# Changing an antibody against a Sel1 repeat protein

A leucine juts from a helix near the start of this Sel1 repeat family protein, a hydrophobic spot in a site rich in charged side chains. The binder is an antibody Fv, with VH and VL each numbered sequentially. Nothing here is measured: structures and effects on binding are all computed.

Target: MNPAKAEALYLRALKIREDRRGGLWLPIMWHLALRRHADAMIELADWLSHDNRLDAFGRCADAFSAAGLYRRAFRAGDARAAQHLAMSCFNRNDMAGYRHWLKLGAKAGDPEAVTELSYFETRLPHGAARAIGRARPRQKRDWV

Starting design: VH: EVQLQQSGAELVKPGASVKLSCTASGFTFTNSDIHWVKQRPEQGLEWIGRINPYNGNTKYDPKFQGKATITADTSSNTAYLQLSSLTSEDTAVYYCARGKSLDYWGQGTTLTVSS VL: DIVLTQSQKFMSTSVGDRVSVTCKASQNVRYRLAWYQQKPGQSPKALIYSGVLRYSGVPDRFTGSGSGTDFTLTISNVQSEDLAEYFCQQSNSLPYTFGGGTKLEIK

This is the structural model for those sequences.
């Protein structure tokens, strides 16, 4: 699909949703998501996990679940998608998985993931950090 | 039609805590995130965090973790912002806003922290 | 955090003119940028979402353009009631961040 046409369809779907025209925006978003449009994948994953009340985050292996869509968006270059996967781990009390997805998001360039990872690692008691494999905080030195 | 009605101005002493409220009407409360935003003249607008009233899930700017607590009561369609261990840096106007796009804002609540 | 820079803090114009308020993001925010109007003594009012889309009820003289890192809010045929401060805001990454604002003065 022509990138300019894909962006026009995406913006049209957002407008339809904002104007409260029911589900007409969903077919457009699925069309885009099936063609690896990362923002459309995020919009659908948000809707499935948050807005439509299905209350089913799902599993990454299910390409039509919120989890699957977030993972596909992450693979398509949307580093923010890792935050959603990290939050799922956090909500299940899987702190190692939480840290793992934050690290992946940070390596992919998500500045929120960098900040949240830093706060997570610096606020844990030393023994608890060792239990989940957290890297020890570096000794302070001047950074730009 | 859509309204976010915020609680009145607060004057509090340093070290205290305060709980600000934001009552929604004109839309289904559990269908939209509620955000809290701080405004100071010299520092502009700062996003504090958000809550999903449907499941209680919250996210905070790390700068406000430990300072701010966001809760929601679906029986009263009200979101709350609690600020603890108040200092003069907490003197500001606080807004609630709804949705992914922050498309509607409350009128603001002025908090003054003074000894 | 993604920094949004509005390089002009103050702008002065006359009724009927055309003005452009700019916002530069420190990172690619795609289309995830909004514009708000804040009149003196009032809370922010949403004008533009997704960089270019106007909310219902917002006059068509307000136009958003741009994507990625460079965004512009254009006000054509400026009216006296457009006296306000204008802020951009990104929702691409948490924490959400705001531009420093541009105060528009009407002569």
């Amino acid at each position: 699909m022509n990138p300019a046409k894909a962006e026009a369809l995406y913006l049209r779907a957002l407008k339809i949703r904002e104007d409260r025209r029911g589900g007409l925006w969903l077919p457009i978003m699925w069309h885009l998501a099936l063609r690896r449009h990362a923002d459309a994948m995020i919009e659908l994953a948000d809707w499935l996990s948050h807005d439509n009340r299905l209350d089913a985050f799902g599993r990454c292996a299910d390409a039509f679940s919120a989890a699957g869509l977030y993972r596909r968006a992450f693979r398509a270059g949307d580093a923010r998608a890792a935050q959603h996967l990290a939050m799922s781990c956090f909500n299940r009390n899987d702190m190692a998985g939480y840290r793992h997805w934050l690290k992946l998001g940070a390596k992919a360039g998500d500045p929120e993931a960098v900040t949240e990872l830093s706060y997570f690692e610096t606020r844990l008691p030393h023994g608890a950090a060792r239990a989940i494999g957290r890297a020890r905080p570096r000794q302070k030195r001047d950074w730009v | 039609e859509v309204q976010l009605q915020q609680s009145g101005a607060e004057l509090v002493k340093p070290g205290a805590s305060v709980k600000l409220s934001c009552t929604a009407s004109g839309f289904t409360f559990t269908n939209s995130d509620i955000h809290w935003v701080k405004q100071r003249p010299e520092q502009g607008l700062e996003w504090i965090g958000r809550i999903n009233p449907y499941n209680g899930n919250t996210k905070y700017d790390p700068k406000f973790q430990g300072k701010a607590t966001i809760t929601a009561d679906t029986s009263s369609n009200t979101a709350y912002l609690q600020l603890s261990s108040l200092t003069s840096e907490d003197t500001a106007v606080y807004y609630c806003a709804r949705g992914k796009s922050l498309d509607y804002w409350g009128q603001g609540t002025t908090l003054t922290v003074s000894s | 955090d993604i920094v949004l820079t509005q390089s002009q803090k103050f702008m002065s114009t006359s009724v009927g003119d055309r003005v452009s308020v700019t916002c530069k993001a420190s990172q690619n925010v795609r289309y995830r940028l909004a514009w708000y109007q804040q009149k003196p003594g009032q809370s922010p009012k949403a004008l533009i979402y997704s960089g270019v889309l106007r909310y219902s009820g917002v006059p068509d003289r307000f136009t958003g353009s741009g994507s990625g890192t460079d965004f512009t809010l254009t006000i054509s045929n400026v009216q006296s009631e457009d006296l306000a401060e204008y802020f951009c805001q990104q929702s691409n990454s948490l924490p959400y961040t705001f531009g420093g604002g541009t105060k528009l003065e009407i002569k």

At the outset, VL Tyr31, Val52 and Leu53 gather around that leucine, target Leu11, while VH Lys100 forms salt bridges with target Glu43, Asp46 and Asp51. Each mutant is made from the current lead and compared with it.

## VH Y54L + VL S56T

VH Tyr54 in CDR-H2 rests against target Arg53, and VL Ser56 in CDR-L2 grazes target Lys15 and Asp19. With leucine and threonine in their places, should we expect the binder to improve?

No, expect a steep decline. No reliable complex is predicted, and the effects of the two changes cannot be separated.

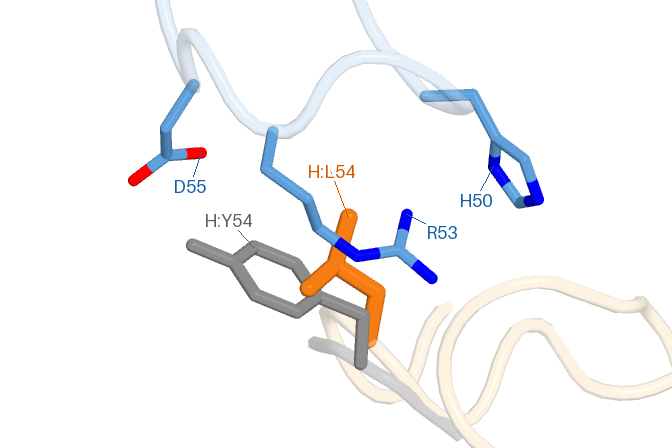
VH Y54L is overlaid on the earlier pose near target His50, Arg53 and Asp55, with the old side chain gray, the new one orange and target residues blue. Throughout, dashed lines are the polar contacts of just the one model drawn; the discussion ignores those that don't recur across predictions.

## VH N55D

VH Asn55 in CDR-H2 has no lasting contact with the target. Is aspartate likely to improve, impair or maintain binding?

It likely maintains predicted binding. Aspartate also stays free of the target, although the binder shifts and loses some polar contacts elsewhere. The starting design remains the current lead.

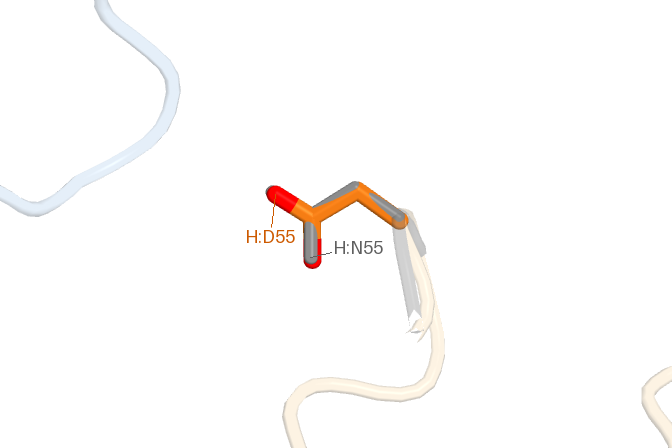
VH N55D is shown with the old binder overlaid on the new pose and no target residue near enough to draw.

## VL S56G

What happens if VL Ser56, at the fringe of target Lys15 and Asp19, becomes glycine?

Predicted binding gets much weaker, with no dependable placement of the binder. Such faint contacts do not explain the loss; serine may help shape CDR-L2.

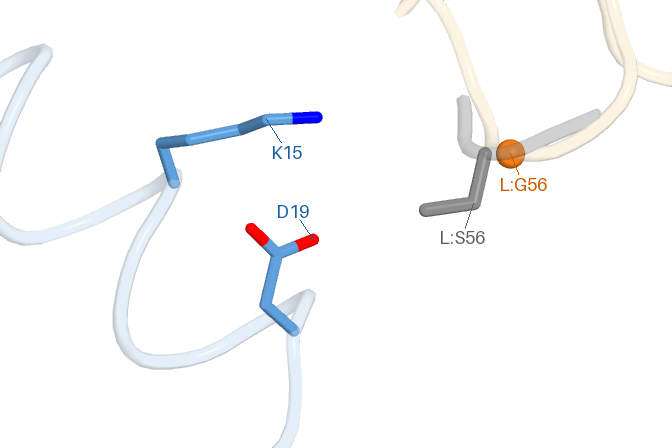
VL S56G is overlaid on the earlier pose beside target Lys15 and Asp19.

## VH T30H

VH Thr30 in CDR-H1 just reaches target Arg53. If we introduce histidine, should we expect an improvement?

No, expect no meaningful difference. Histidine brushes target Asn52 in a shifted pose, suggesting a peripheral position. The change is not kept.

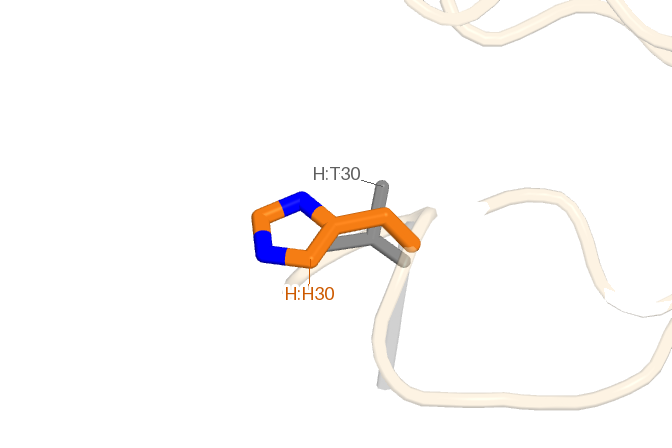
VH T30H is shown with the old binder overlaid on the new pose and no target residue within drawing range.

## VL L94V

VL Leu94 in CDR-L3 lies against target Glu112. Would valine help, hurt or leave binding as it is?

It is predicted to help. Valine still meets Glu112, while the binder shifts and VH Asn52 loses its hydrogen bond to target His50. A shorter side chain may let the loop settle better, though the contacts offer no clear reason. This mutant becomes the current lead.

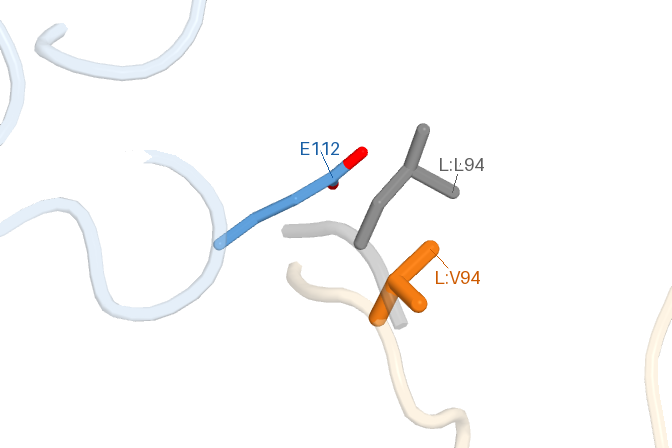
VL L94V is shown beside target Glu112.

## VH N31Y

VH Asn31 in CDR-H1 lightly touches target His50. What happens if we go with tyrosine?

Modelled binding falls sharply, and no convincing pose emerges. There may be too little room here for an aromatic ring.

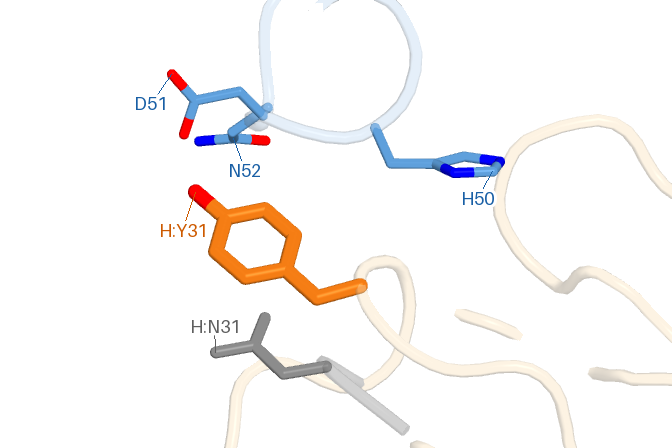
VH N31Y is shown with target His50, Asp51 and Asn52.

## VH N55D + VL Y31R

VH Asn55 still has no steady partner, while VL Tyr31 in CDR-L1 hydrogen-bonds to target Glu7 and leans on both Glu7 and Leu11. Should aspartate at the first position and arginine at the second improve the binder?

Yes, improvement is expected. VL Arg31 forms salt bridges with target Glu7 and Asp39 and lies against target Tyr10; VH Asp55 makes no stable contact. As the pose shifts, VL Gln27 gains a hydrogen bond to target Glu112, and VL Arg30 loses its bridge to Asp39.

A long, positive side chain plausibly suits this acidic patch. N55D alone is neutral in the starting design, but Y31R is not tested alone, so the credit stays with the pair. Both changes enter the current lead.

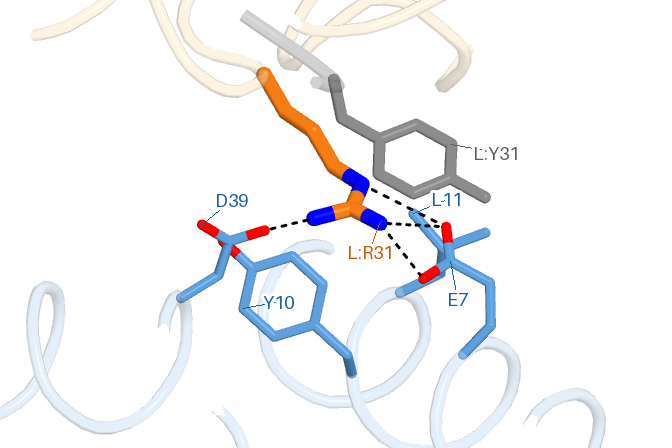
VL Y31R is shown with target Glu7, Tyr10, Leu11 and Asp39.

## VL L53Y + VL V94L

VL Leu53 in CDR-L2 nestles against target Leu11 and Leu14, and VL Val94 now skims target Val144. Does tyrosine at 53, with leucine restored at 94, improve, impair or maintain binding?

It greatly impairs predicted binding, leaving no trustworthy complex. Tyrosine could crowd the target's leucines, but this mutant does not isolate either change.

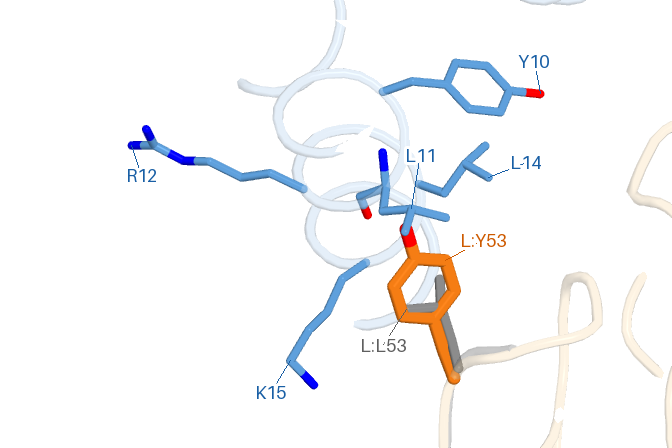
VL L53Y is overlaid on the earlier pose with target Tyr10, Leu11, Arg12, Leu14 and Lys15.

## VL Y49E

VL Tyr49, a framework residue, sits against target Glu18. What does glutamate do in its place?

Computed binding becomes far weaker, and the binder cannot be placed with confidence. The change probably both removes a packing surface and sets one negative charge against another.

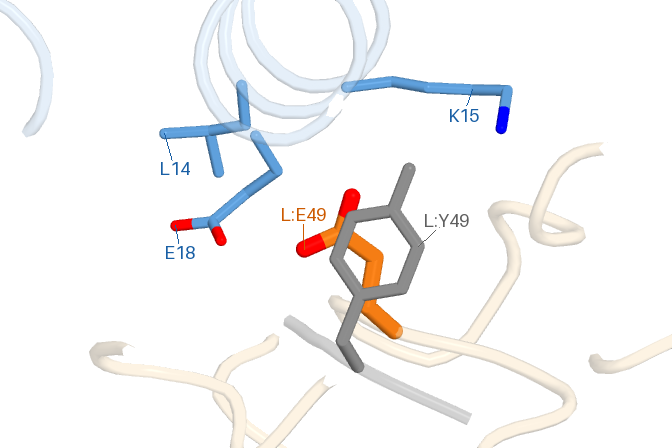
VL Y49E is shown with target Leu14, Lys15 and Glu18.

## VL L53P

If proline replaces VL Leu53 against target Leu11 and Leu14, should we expect a better binder?

No, expect a large decline, with no reliable pose to inspect. Proline lacks leucine's reach and restricts the backbone, so it may spoil both the hydrophobic contact and the loop's shape.

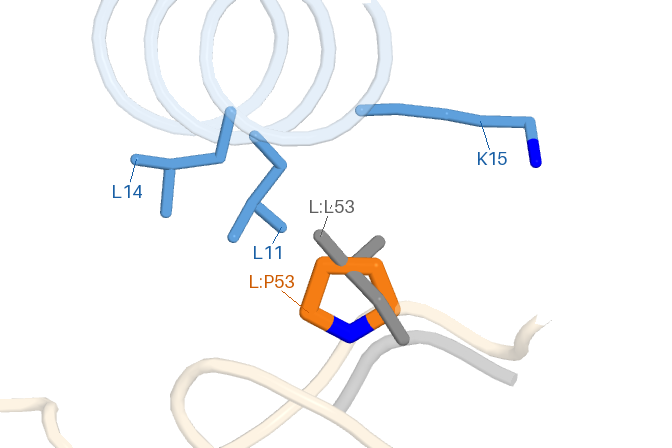
VL L53P is shown with target Leu11, Leu14 and Lys15.

## VH R98K + VL L53V

VH Arg98 in CDR-H3 lies near the like charge of target Arg20, and VL Leu53 covers target Leu11 and Leu14. Are lysine and valine, respectively, likely to strengthen, weaken or preserve binding?

They are predicted to weaken it severely, and no credible pose results. Lysine keeps the positive charge, and valine may fall short of the target's leucines, but either change could be responsible.

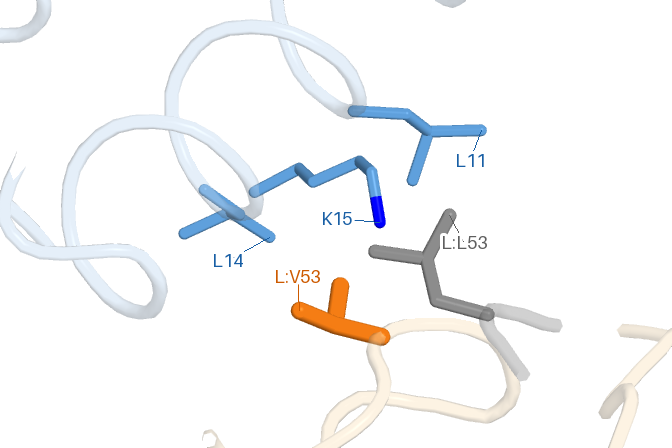
VL L53V is shown with target Leu11, Leu14 and Lys15.

## VL R30S

VL Arg30 in CDR-L1 forms a salt bridge with target Asp78 and lies along target Ile42 and Arg80. What happens if we shorten it to serine?

Predicted binding gets much weaker. Serine only grazes target Asp39, and the binder shifts, gaining some contacts while losing others, including the bridge from VL Arg32 to target Glu43. Arginine's length and charge both seem useful here.

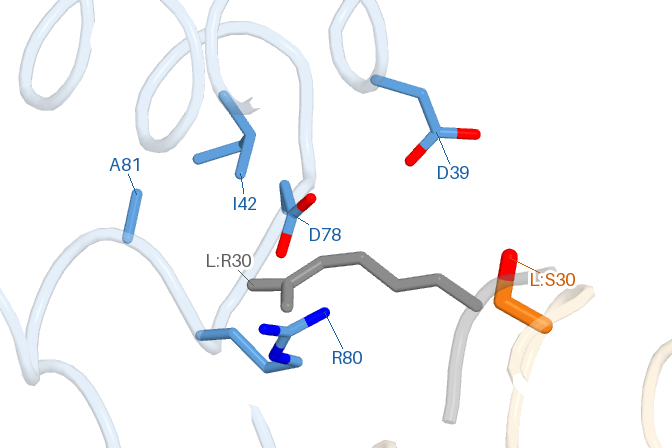
VL R30S is shown with target Asp39, Ile42, Asp78, Arg80 and Ala81.

## VL S93G

VL Ser93 in CDR-L3 hydrogen-bonds to target Arg80. If we introduce glycine, should the binder improve?

Yes, a large improvement is expected. Glycine merely brushes target Arg80 and Val144. Elsewhere, VH Arg50 gains a salt bridge to target Asp51 and VH Lys100 settles against target Arg17, though VL Arg31 loses its bridge to target Asp39. A smaller, more flexible residue may let the wider interface fit better, outweighing the lost hydrogen bond. This mutant becomes the current lead.

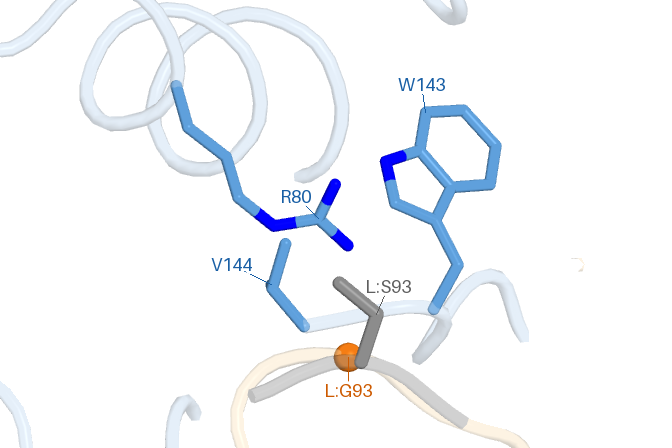
VL S93G is shown with target Arg80, Trp143 and Val144.

## VH K59W

VH Lys59 in CDR-H2 hydrogen-bonds to the backbone of target Asp51 and touches target Asp142. Would tryptophan improve, impair or maintain binding?

The prediction is a heavy impairment. Tryptophan meets target Arg138, and the shifted binder loses the salt bridges from VH Arg50 to target Asp51 and from VH Asp55 to target Arg53, both present in the current lead. The bulky ring probably displaces this polar network.

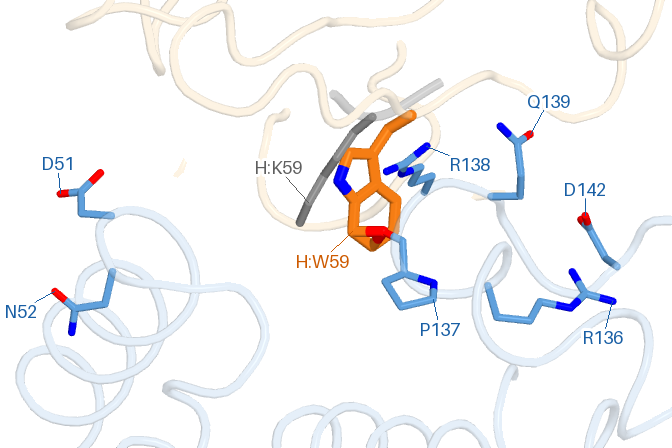
VH K59W is shown among target residues including Asp51, Arg138 and Asp142.

## VL V94L

VL Val94 now rests on target Trp143. What happens if it returns to leucine?

Very little: predicted binding is roughly unchanged. Leucine reaches target Asp142, Trp143 and Val144 with no evident benefit. Valine's earlier advantage seems to depend on the surrounding sequence and pose. The current lead keeps valine.

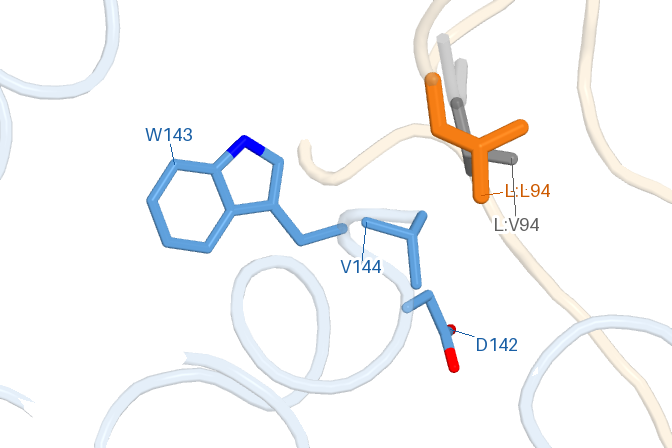
VL V94L is shown with target Asp142, Trp143 and Val144.

## VL R32K

VL Arg32 in CDR-L1 forms salt bridges with target Glu43 and Asp46. Should we expect lysine to do better?

No, expect a sharp decline, with the pose left uncertain. Charge alone appears insufficient; arginine's broad guanidinium group may span these carboxylates in a way lysine's amine cannot.

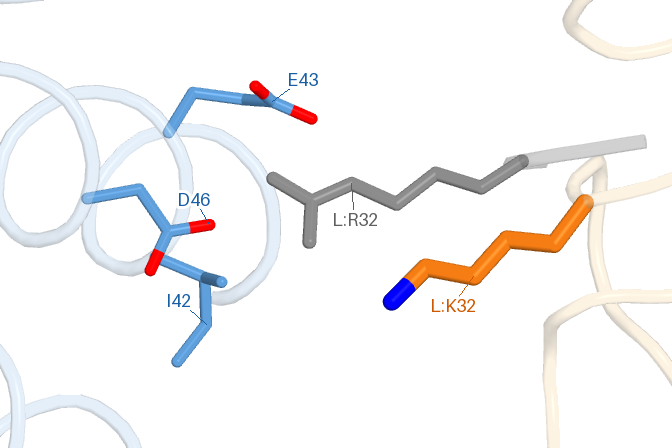
VL R32K is shown with target Ile42, Glu43 and Asp46.

## VH N55D + VL Y31R + VL S93G + VL L94V

Which design comes out best? The one carrying these four changes is predicted to bind far better than the start, and its interface is modelled with confidence.

Final design: VH: EVQLQQSGAELVKPGASVKLSCTASGFTFTNSDIHWVKQRPEQGLEWIGRINPYDGNTKYDPKFQGKATITADTSSNTAYLQLSSLTSEDTAVYYCARGKSLDYWGQGTTLTVSS VL: DIVLTQSQKFMSTSVGDRVSVTCKASQNVRRRLAWYQQKPGQSPKALIYSGVLRYSGVPDRFTGSGSGTDFTLTISNVQSEDLAEYFCQQSNGVPYTFGGGTKLEIK

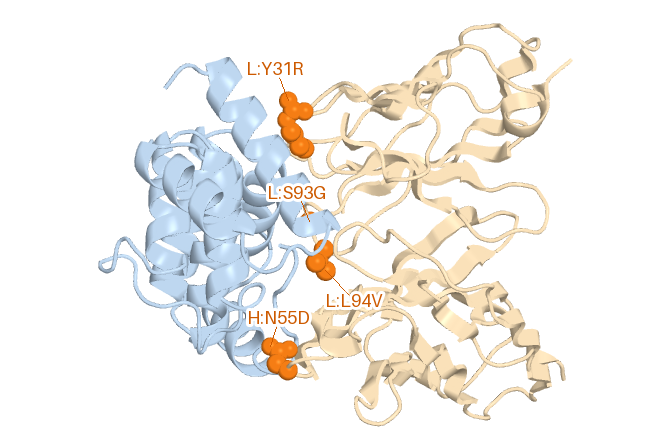
The final complex is shown with the target pale blue, the binder pale orange and the changed side chains as orange spheres.

## What does this target want from a binder?

The predictions favor arginines at VL 30, 31 and 32, facing target Asp78, Glu7 and the Glu43–Asp46 pair, respectively. Beside them, they favor a hydrophobic surface on the target's first helix, with VL Val52 and Leu53 on target Leu11 and the rings of VL Tyr49 and Tyr55 against target Glu18.

In CDR-L3, glycine is preferred at VL 93, and with it in place either valine or leucine serves at VL 94, against target Trp143. On VH, the favored contacts are mostly polar: Arg50, Lys59 and Lys100 converge on target Asp51, while VH Asp55 pairs with target Arg53.

The predictions argue against large aromatic side chains at VH 31 and 59, an acid at VL 49, serine at VL 30, lysine at VL 32 and glycine at VL 56. Leucine is also best retained at VL 53, where every mutant replacing it fares far worse, although only proline is tested alone.